Client: The target is a FeoA family protein from Archaea, and the binder is a nanobody. Which surface of the target does the binder cover? The target sequence is: MKLSELRPGETGVVTKVTGTGAIHRRLLAMGILPGTVIRVARLSPFGDPIEYEIRGVFISLRRSEAEYVEIDRIVPLHLIPAGEKVRIVILDGGMNFIRNMGSIGISPGKIIEIISPCCPMRVRTELGEYYVGRGEAYRIYVR
The starting nanobody, numbered sequentially along its chain, is: QVQLVESGGGLVQPGRSLRLSCAASGYLLDYFDTAWYRQAPGKQRELVASITSDGSTNYADSVKGRFTISRDNGKNTVYLQMNSLKPEDTAVYYCNVDDNPYWGQGTQVTVSS

Folding the sequences together gives this model.
Amino acid sequence: MKLSELRPGETGVVTKVTGTGAIHRRLLAMGILPGTVIRVARLSPFGDPIEYEIRGVFISLRRSEAEYVEIDRIVPLHLIPAGEKVRIVILDGGMNFIRNMGSIGISPGKIIEIISPCCPMRVRTELGEYYVGRGEAYRIYVR
Amino acid sequence: QVQLVESGGGLVQPGRSLRLSCAASGYLLDYFDTAWYRQAPGKQRELVASITSDGSTNYADSVKGRFTISRDNGKNTVYLQMNSLKPEDTAVYYCNVDDNPYWGQGTQVTVSS
């Protein structure tokens, strides 16, 4: 789907940046590239431009610019209710964070079940049942 | 940012085979178009093989029929199987996802007798 179709409060991962020339280079220079996690912060009163958040930094794009950004919907783990099964898409952290999550069965492509909601979250992985703290649950993205 | 790690290179005799691996830390590769590139000394980096997120493949003419790109979603890994290796295949091999400006260290492949 296109970034312009993402609703306020929703999150996506950039899968492709389309177009050529100046717009393509501008989007990349703004840090919009494959793997970027982007959230719709709000619409302006007339629905354009749209305010987005990337890692705590707010940027504005016109809908016409956002049309060049292809995304998939993802959800931060802390928002997932009990009883849901989800697939891990992104672990947003350094190598220690990725290694620590992997040691309890949380790695890209794995399916986990939420036993109790945040926070701390209780999850079931292929390796057993574990607690995931608030800080960790904000940096894990699923679908 | 997607960070890719290449492995599996080495020194081999002509006619032998190698399999290269491309892994991503912290990202599910299923969402991305992924490709293998190579760069020989003094030459520009060139596309070798590509695989789209939906599994379509493409190959450079110089490797068609000898090299195979594939994805193992269970291991979150993209492979390049290189058969019938020639001295002309000597290069540093890189994998990357489409439109990502950040390159890994690559893996050296050397084909000599």

Consultant: It covers the edges of two neighboring strands and the loops beside them. The target's Val13 to Val17 and Arg87 to Leu91 form the strand part, with Leu33, Pro34, Gly35 and Pro108 nearby. Most of this is greasy, but Lys16, Arg87 and Arg143 add positive charge. The binder's CDR1 does most of the work: Gly26 and Leu28 form backbone hydrogen bonds with the target's Leu91 and Val89, while Tyr27, Tyr31 and Phe32 lie against the surface. CDR3 adds contacts around Leu33 and Pro34. All of this is computed, not measured: the structures are models, and each shift in binding is a structure prediction model's own rating of that variant's interface.

Client: Start with D30E in CDR1. The binder's Asp30 forms a salt bridge with the target's Arg87. Is the replacement predicted to improve binding, or is it a liability?

Consultant: It is predicted to improve binding, so Glu30 joins the running best. Glu30 keeps the salt bridge with Arg87, and the binder's Phe32 now also reaches Val13. Glutamate has the same charge on a longer side chain, which may suit this spot, but the contacts don't clearly explain the gain.

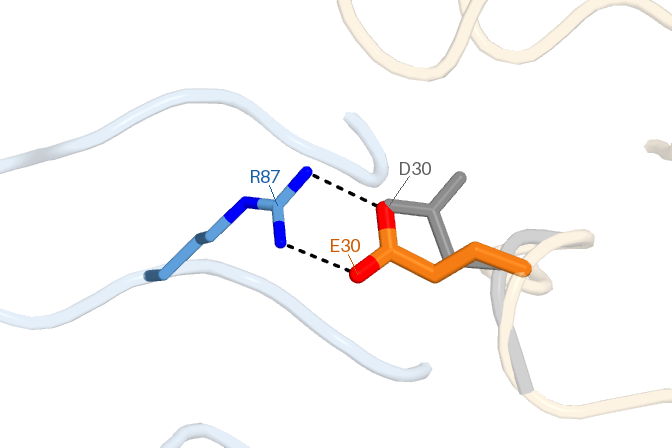
D30E beside the target's Arg87, with the old side chain in gray, the new one in orange and the target in blue. Here and below, any dashes link polar atoms that lie close in one sampled model; the description keeps to bonds found in a majority of the models.

Client: Next is Y31I. The binder's Tyr31 lies against the target's Val13, Thr15, Asp72 and Val89, and hydrogen-bonds to Arg143. In what direction, if any, is this replacement predicted to move binding?

Consultant: Upward, so the running best now carries Ile31 too. Ile31 gives up Asp72 and the hydrogen bond to Arg143 but stays against Val13, Thr15 and Val89. In CDR3, Val97 now meets Pro34, and Asp99 hydrogen-bonds to the backbone of Val17. A plausible reason is that a compact, greasy side chain suits the two valines better than a large one with a polar end.

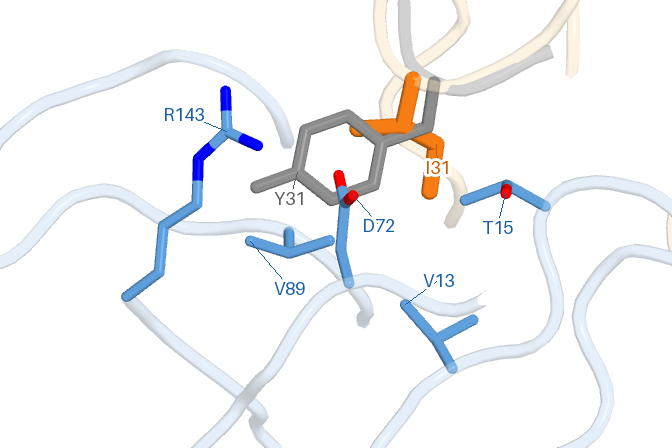
Y31I among the target's Val13, Thr15, Asp72, Val89 and Arg143.

Client: Then L28P. The binder's Leu28 shares a backbone hydrogen bond with the target's Val89 and touches Val89 and Pro108. Is this variant expected to bind less well than the running best?

Consultant: Yes, far less well, so Leu28 stays. Pro28 still touches Val89 and Pro108, but the backbone hydrogen bond is gone. So are Glu30's salt bridge with Arg87 and Ile31's contact with Val89. Proline has no backbone N–H and stiffens the chain, which probably disturbs the way this loop pairs with the target strand.

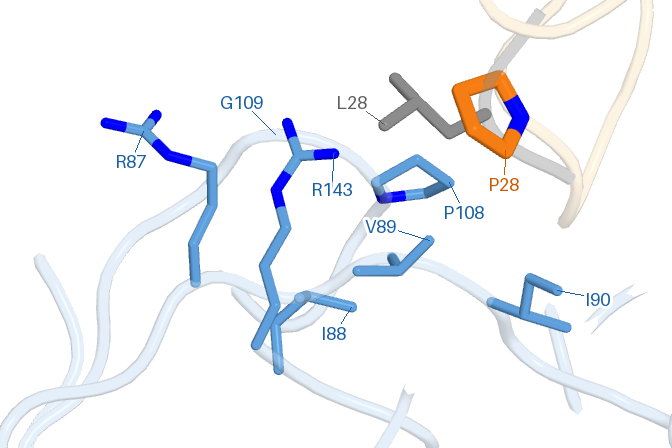
L28P near the target's Val89 and Pro108, with Arg87, Ile88, Ile90, Gly109 and Arg143 also drawn.

Client: Moving to CDR2, what about S56G? The binder's Ser56 has no steady contact with the target. Is the replacement predicted to help, or is it a liability?

Consultant: Neither; it is predicted to be neutral, and the running best is unchanged. Gly56 makes no steady contact either. The likely reason is simply that this position sits away from the interface.

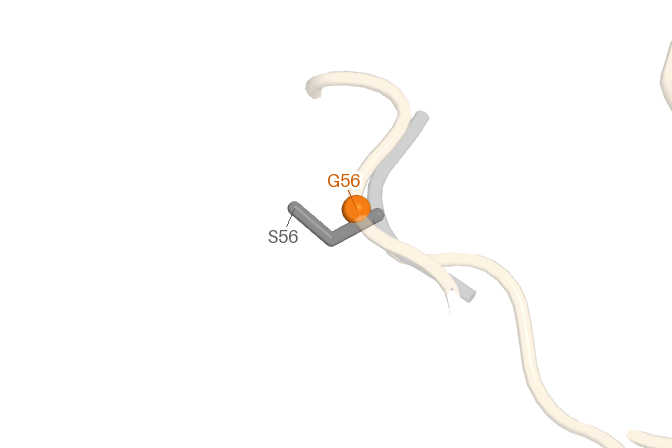
S56G in CDR2, with no target residue close enough to be drawn.

Client: D54E is also in CDR2, and the binder's Asp54 has no steady target contact. Which way, if any, is binding predicted to move?

Consultant: No direction; it is predicted to stay put, and Asp54 is kept. Glu54 is longer but still finds no steady partner on the target. With the charge unchanged and nothing in reach, there is little to alter binding.

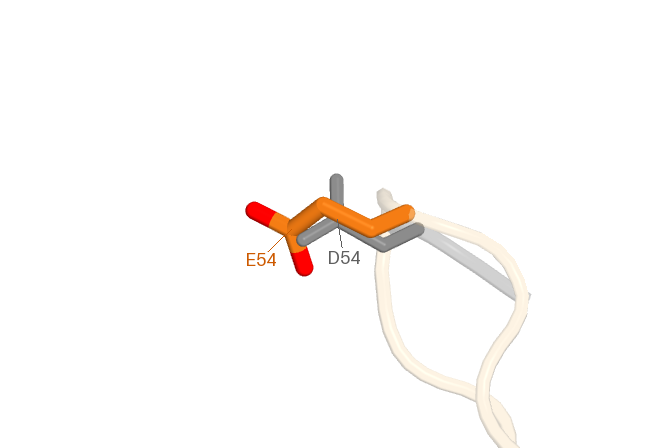
D54E in CDR2, with no target residue close enough to be drawn.

Client: In CDR3, consider D99N. The binder's Asp99 hydrogen-bonds to the backbone of the target's Val17 and to His24, and rests on Val17 and Pro34. Would the variant be expected to bind less well than the running best?

Consultant: No, about as well, so Asp99 stays in the running best. Asn99 keeps the hydrogen bond to the backbone of Val17 and lies against His24, but loses its packing on Val17 and Pro34. Asparagine is about the same size and still polar, which may be why removing the charge changes so little.

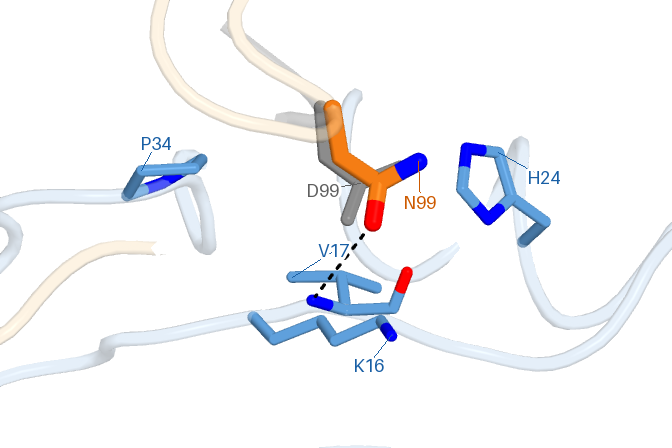
D99N near the target's Lys16, Val17, His24 and Pro34.

Client: And D99S, at the same position and with the same starting contacts? Is it predicted to improve binding, or is it a liability?

Consultant: It is predicted to improve binding, and Ser99 enters the running best. Ser99 keeps the hydrogen bond to the backbone of Val17 and touches Lys16, Val17 and Pro34, though it loses His24. The neighboring Asp98 now meets Lys16. Since the uncharged asparagine brings no gain, losing the charge is not enough to explain this; serine's smaller size is the likelier factor.

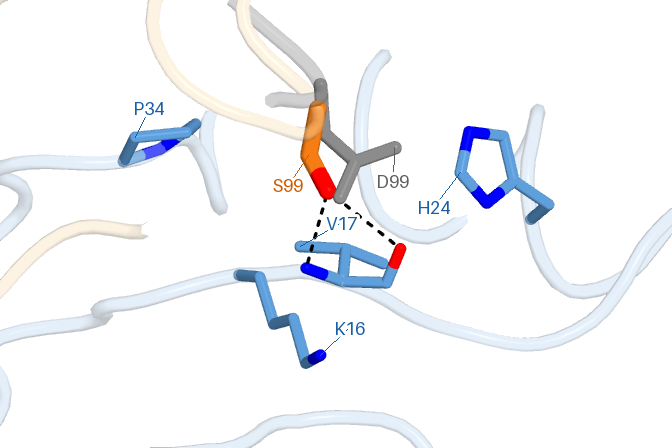
D99S near the target's Lys16, Val17, His24 and Pro34.

Client: Back in CDR1, what about F32L? The binder's Phe32 covers the target's Thr15, Pro34 and Gly35. In what direction, if any, is binding predicted to go?

Consultant: Downward, so Phe32 stays. Leu32 keeps only Thr15, and Ile31 loses its contact with Val89. Leucine is greasy but smaller and not aromatic, so it probably covers too little of this patch.

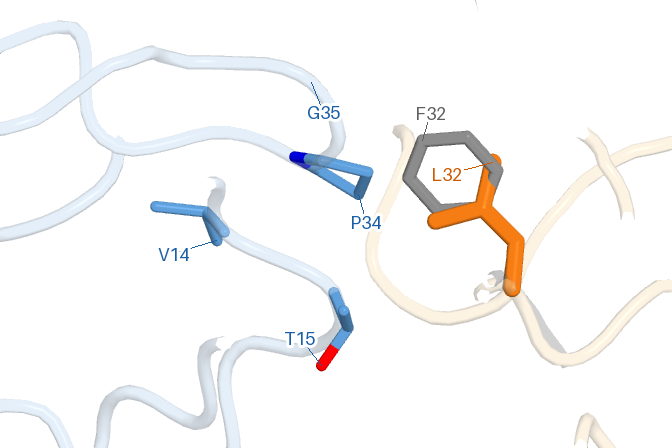
F32L near the target's Val14, Thr15, Pro34 and Gly35.

Client: Now S99L. The binder's Ser99 touches the target's Lys16, Val17 and Pro34, and hydrogen-bonds to the backbone of Val17. Is this variant expected to bind less well than the running best?

Consultant: Yes, less well, and Ser99 is retained. Leu99 rests on His24 instead, and Asp98 loses Lys16. New contacts from Leu28 to Arg87 and from Tyr102 to Leu33 don't make up for it. Leucine is bulkier and its side chain cannot hydrogen-bond, so it likely fits poorly where serine does both jobs.

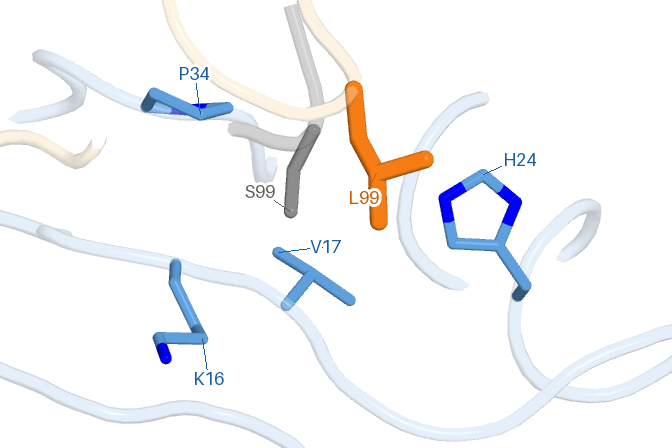
S99L near the target's Lys16, Val17, His24 and Pro34.

Client: Returning to position 30, what about E30F? The binder's Glu30 now forms salt bridges with the target's Arg87 and Arg143. Is the replacement predicted to help, or is it a liability?

Consultant: Neither; the prediction is neutral, and Glu30 stays. Phe30 has no steady target contact, so both salt bridges disappear without a predicted cost. The contacts don't explain that, and it warns against crediting the salt bridge for the earlier gain at this position.

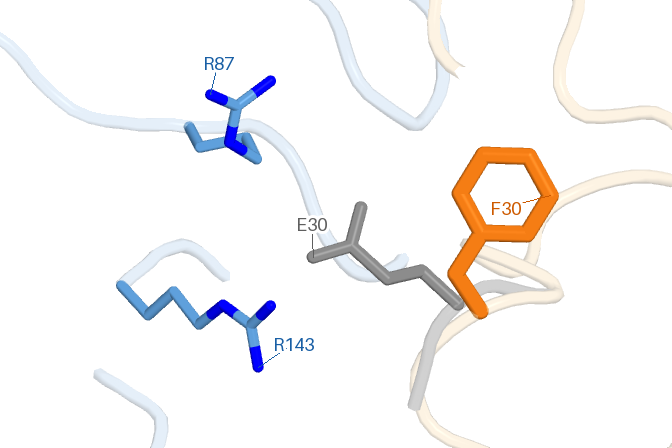
E30F near the target's Arg87 and Arg143.

Client: What about N100S in CDR3? The binder's Asn100 only grazes the target's Pro34. Which way, if any, is binding predicted to shift?

Consultant: It isn't predicted to shift, so Asn100 remains. Ser100 has the same marginal contact with Pro34, while the binder's Tyr102 picks up Leu33. The side chain does little here, which probably explains why a smaller polar one is tolerated.

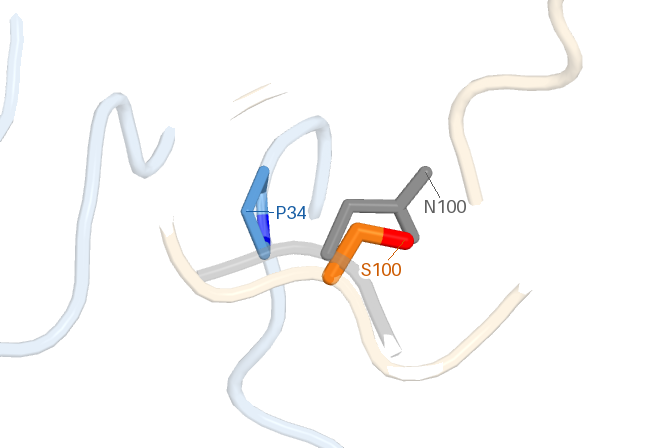
N100S near the target's Pro34.

Client: Position 28 again, with L28M. The binder's Leu28 has its backbone hydrogen bond with the target's Val89, plus contacts with Val89 and Pro108. Would this variant be expected to bind less well than the running best?

Consultant: No, about as well, and Leu28 stays. Met28 keeps the backbone hydrogen bond and Val89, and exchanges Pro108 for Arg87 and Gly109. Methionine is similarly greasy and flexible, so it can plausibly stand in for leucine.

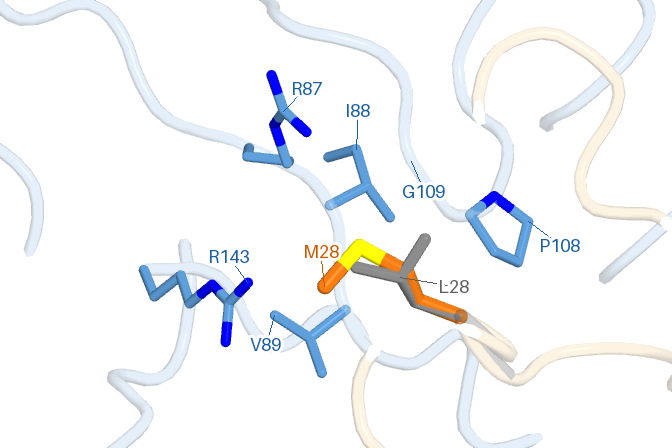
L28M near the target's Arg87, Val89, Pro108 and Gly109, with Ile88 and Arg143 also drawn.

Client: And L28I, starting from those same Leu28 contacts? Is it predicted to improve binding, or is it a liability?

Consultant: Neither; it is predicted to be neutral, and Leu28 is kept. Ile28 holds the backbone hydrogen bond with Val89 and the contacts with Val89 and Pro108. Nearby, Tyr27 gains a hydrogen bond to the backbone of Gly35, while Ile31 loses Thr15. The two side chains are equally greasy and alike in size, which fits the result.

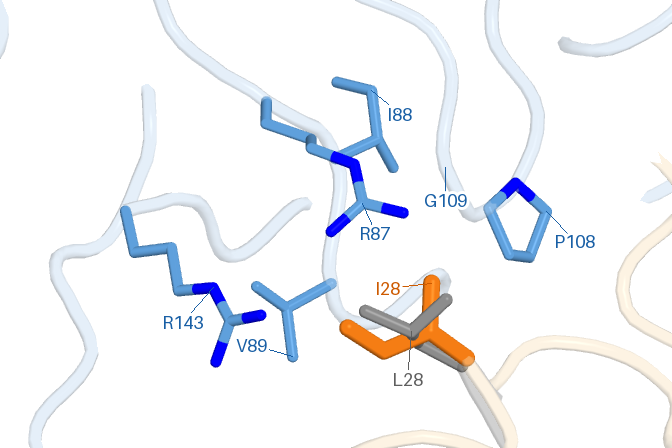
L28I near the target's Val89 and Pro108, with Arg87, Ile88, Gly109 and Arg143 also drawn.

Client: Next, G26A. The binder's Gly26 shares a backbone hydrogen bond with the target's Leu91. In what direction, if any, is the replacement predicted to move binding?

Consultant: Sharply downward, so Gly26 stays. Ala26 touches Ile90, but the backbone hydrogen bond with Leu91 is lost. Even one added methyl group takes up space and limits the backbone's freedom, which probably spoils the close approach here.

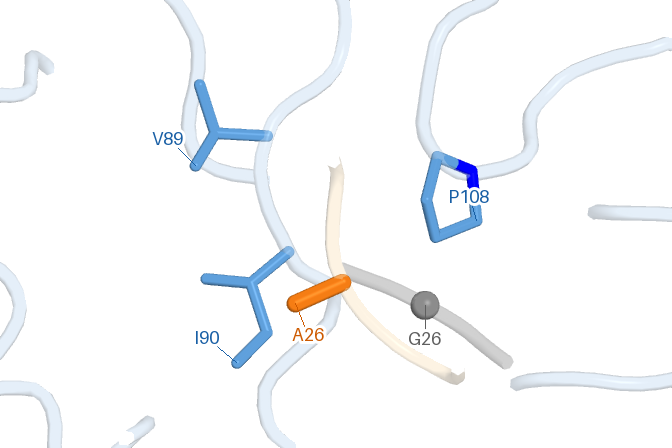
G26A near the target's Val89, Ile90 and Pro108, with the old binder laid onto the new pose.

Client: And Y27H? The binder's Tyr27 lies against the target's Gly35 and Ile90. Is this variant expected to bind less well than the running best?

Consultant: No, about as well, so Tyr27 is kept. His27 holds both contacts and adds a hydrogen bond to the backbone of Gly35. Both side chains are flat and aromatic, which may be why they interchange; the extra hydrogen bond brings no predicted gain.

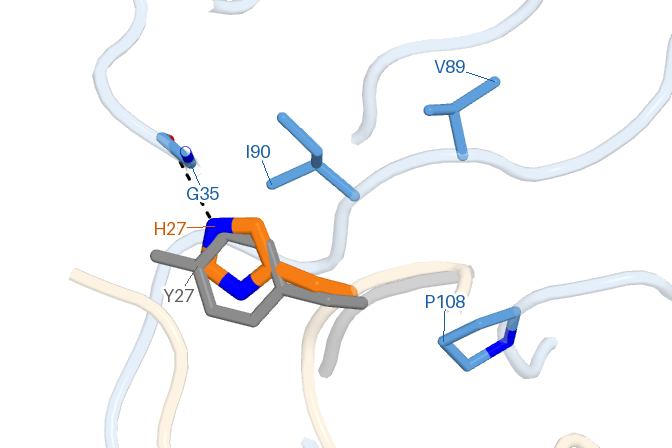
Y27H near the target's Gly35, Val89, Ile90 and Pro108.

Client: Which design stands as the overall best?

Consultant: The one carrying D30E, Y31I and D99S, predicted to bind far better than the starting nanobody. Its sequence is: QVQLVESGGGLVQPGRSLRLSCAASGYLLEIFDTAWYRQAPGKQRELVASITSDGSTNYADSVKGRFTISRDNGKNTVYLQMNSLKPEDTAVYYCNVDSNPYWGQGTQVTVSS

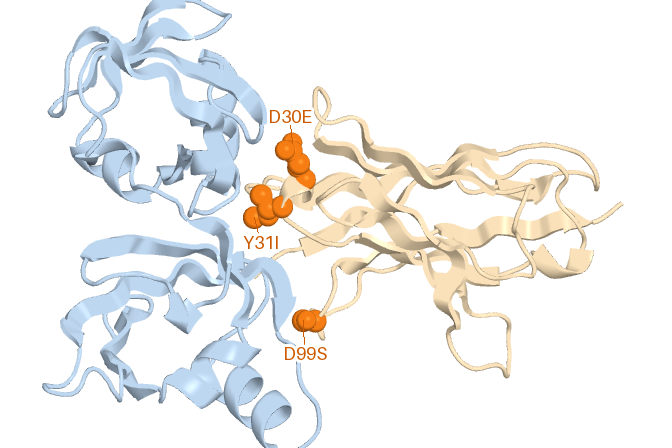
The whole final complex, with the target in pale blue, the binder in pale orange and the side chains that differ from the start as orange spheres.

Client: So what does this target want from a binder?

Consultant: The predictions favor a CDR1 that pairs closely with the target's Val89 to Leu91 strand. Position 26 should stay glycine, since even alanine is predicted to cost a great deal. Position 28 accepts leucine, methionine or isoleucine, all of which keep the backbone hydrogen bond with Val89; proline is the one to avoid.

Around that pairing, the surface favors greasy cover. Isoleucine is preferred to tyrosine at position 31, against Val13, Thr15 and Val89. Phenylalanine is preferred to leucine at position 32, over Thr15, Pro34 and Gly35. Position 27 takes tyrosine or histidine.

In CDR3, position 99 favors a small polar side chain beside Val17: serine is predicted to beat aspartate, asparagine only matches aspartate, and leucine is worse than serine. Position 30 is less clear. Glutamate is preferred to aspartate, yet phenylalanine does as well without any salt bridge, so charge there looks optional. The changes tried at positions 54, 56 and 100 make no predicted difference, so effort is better spent on the CDR1 core and position 99.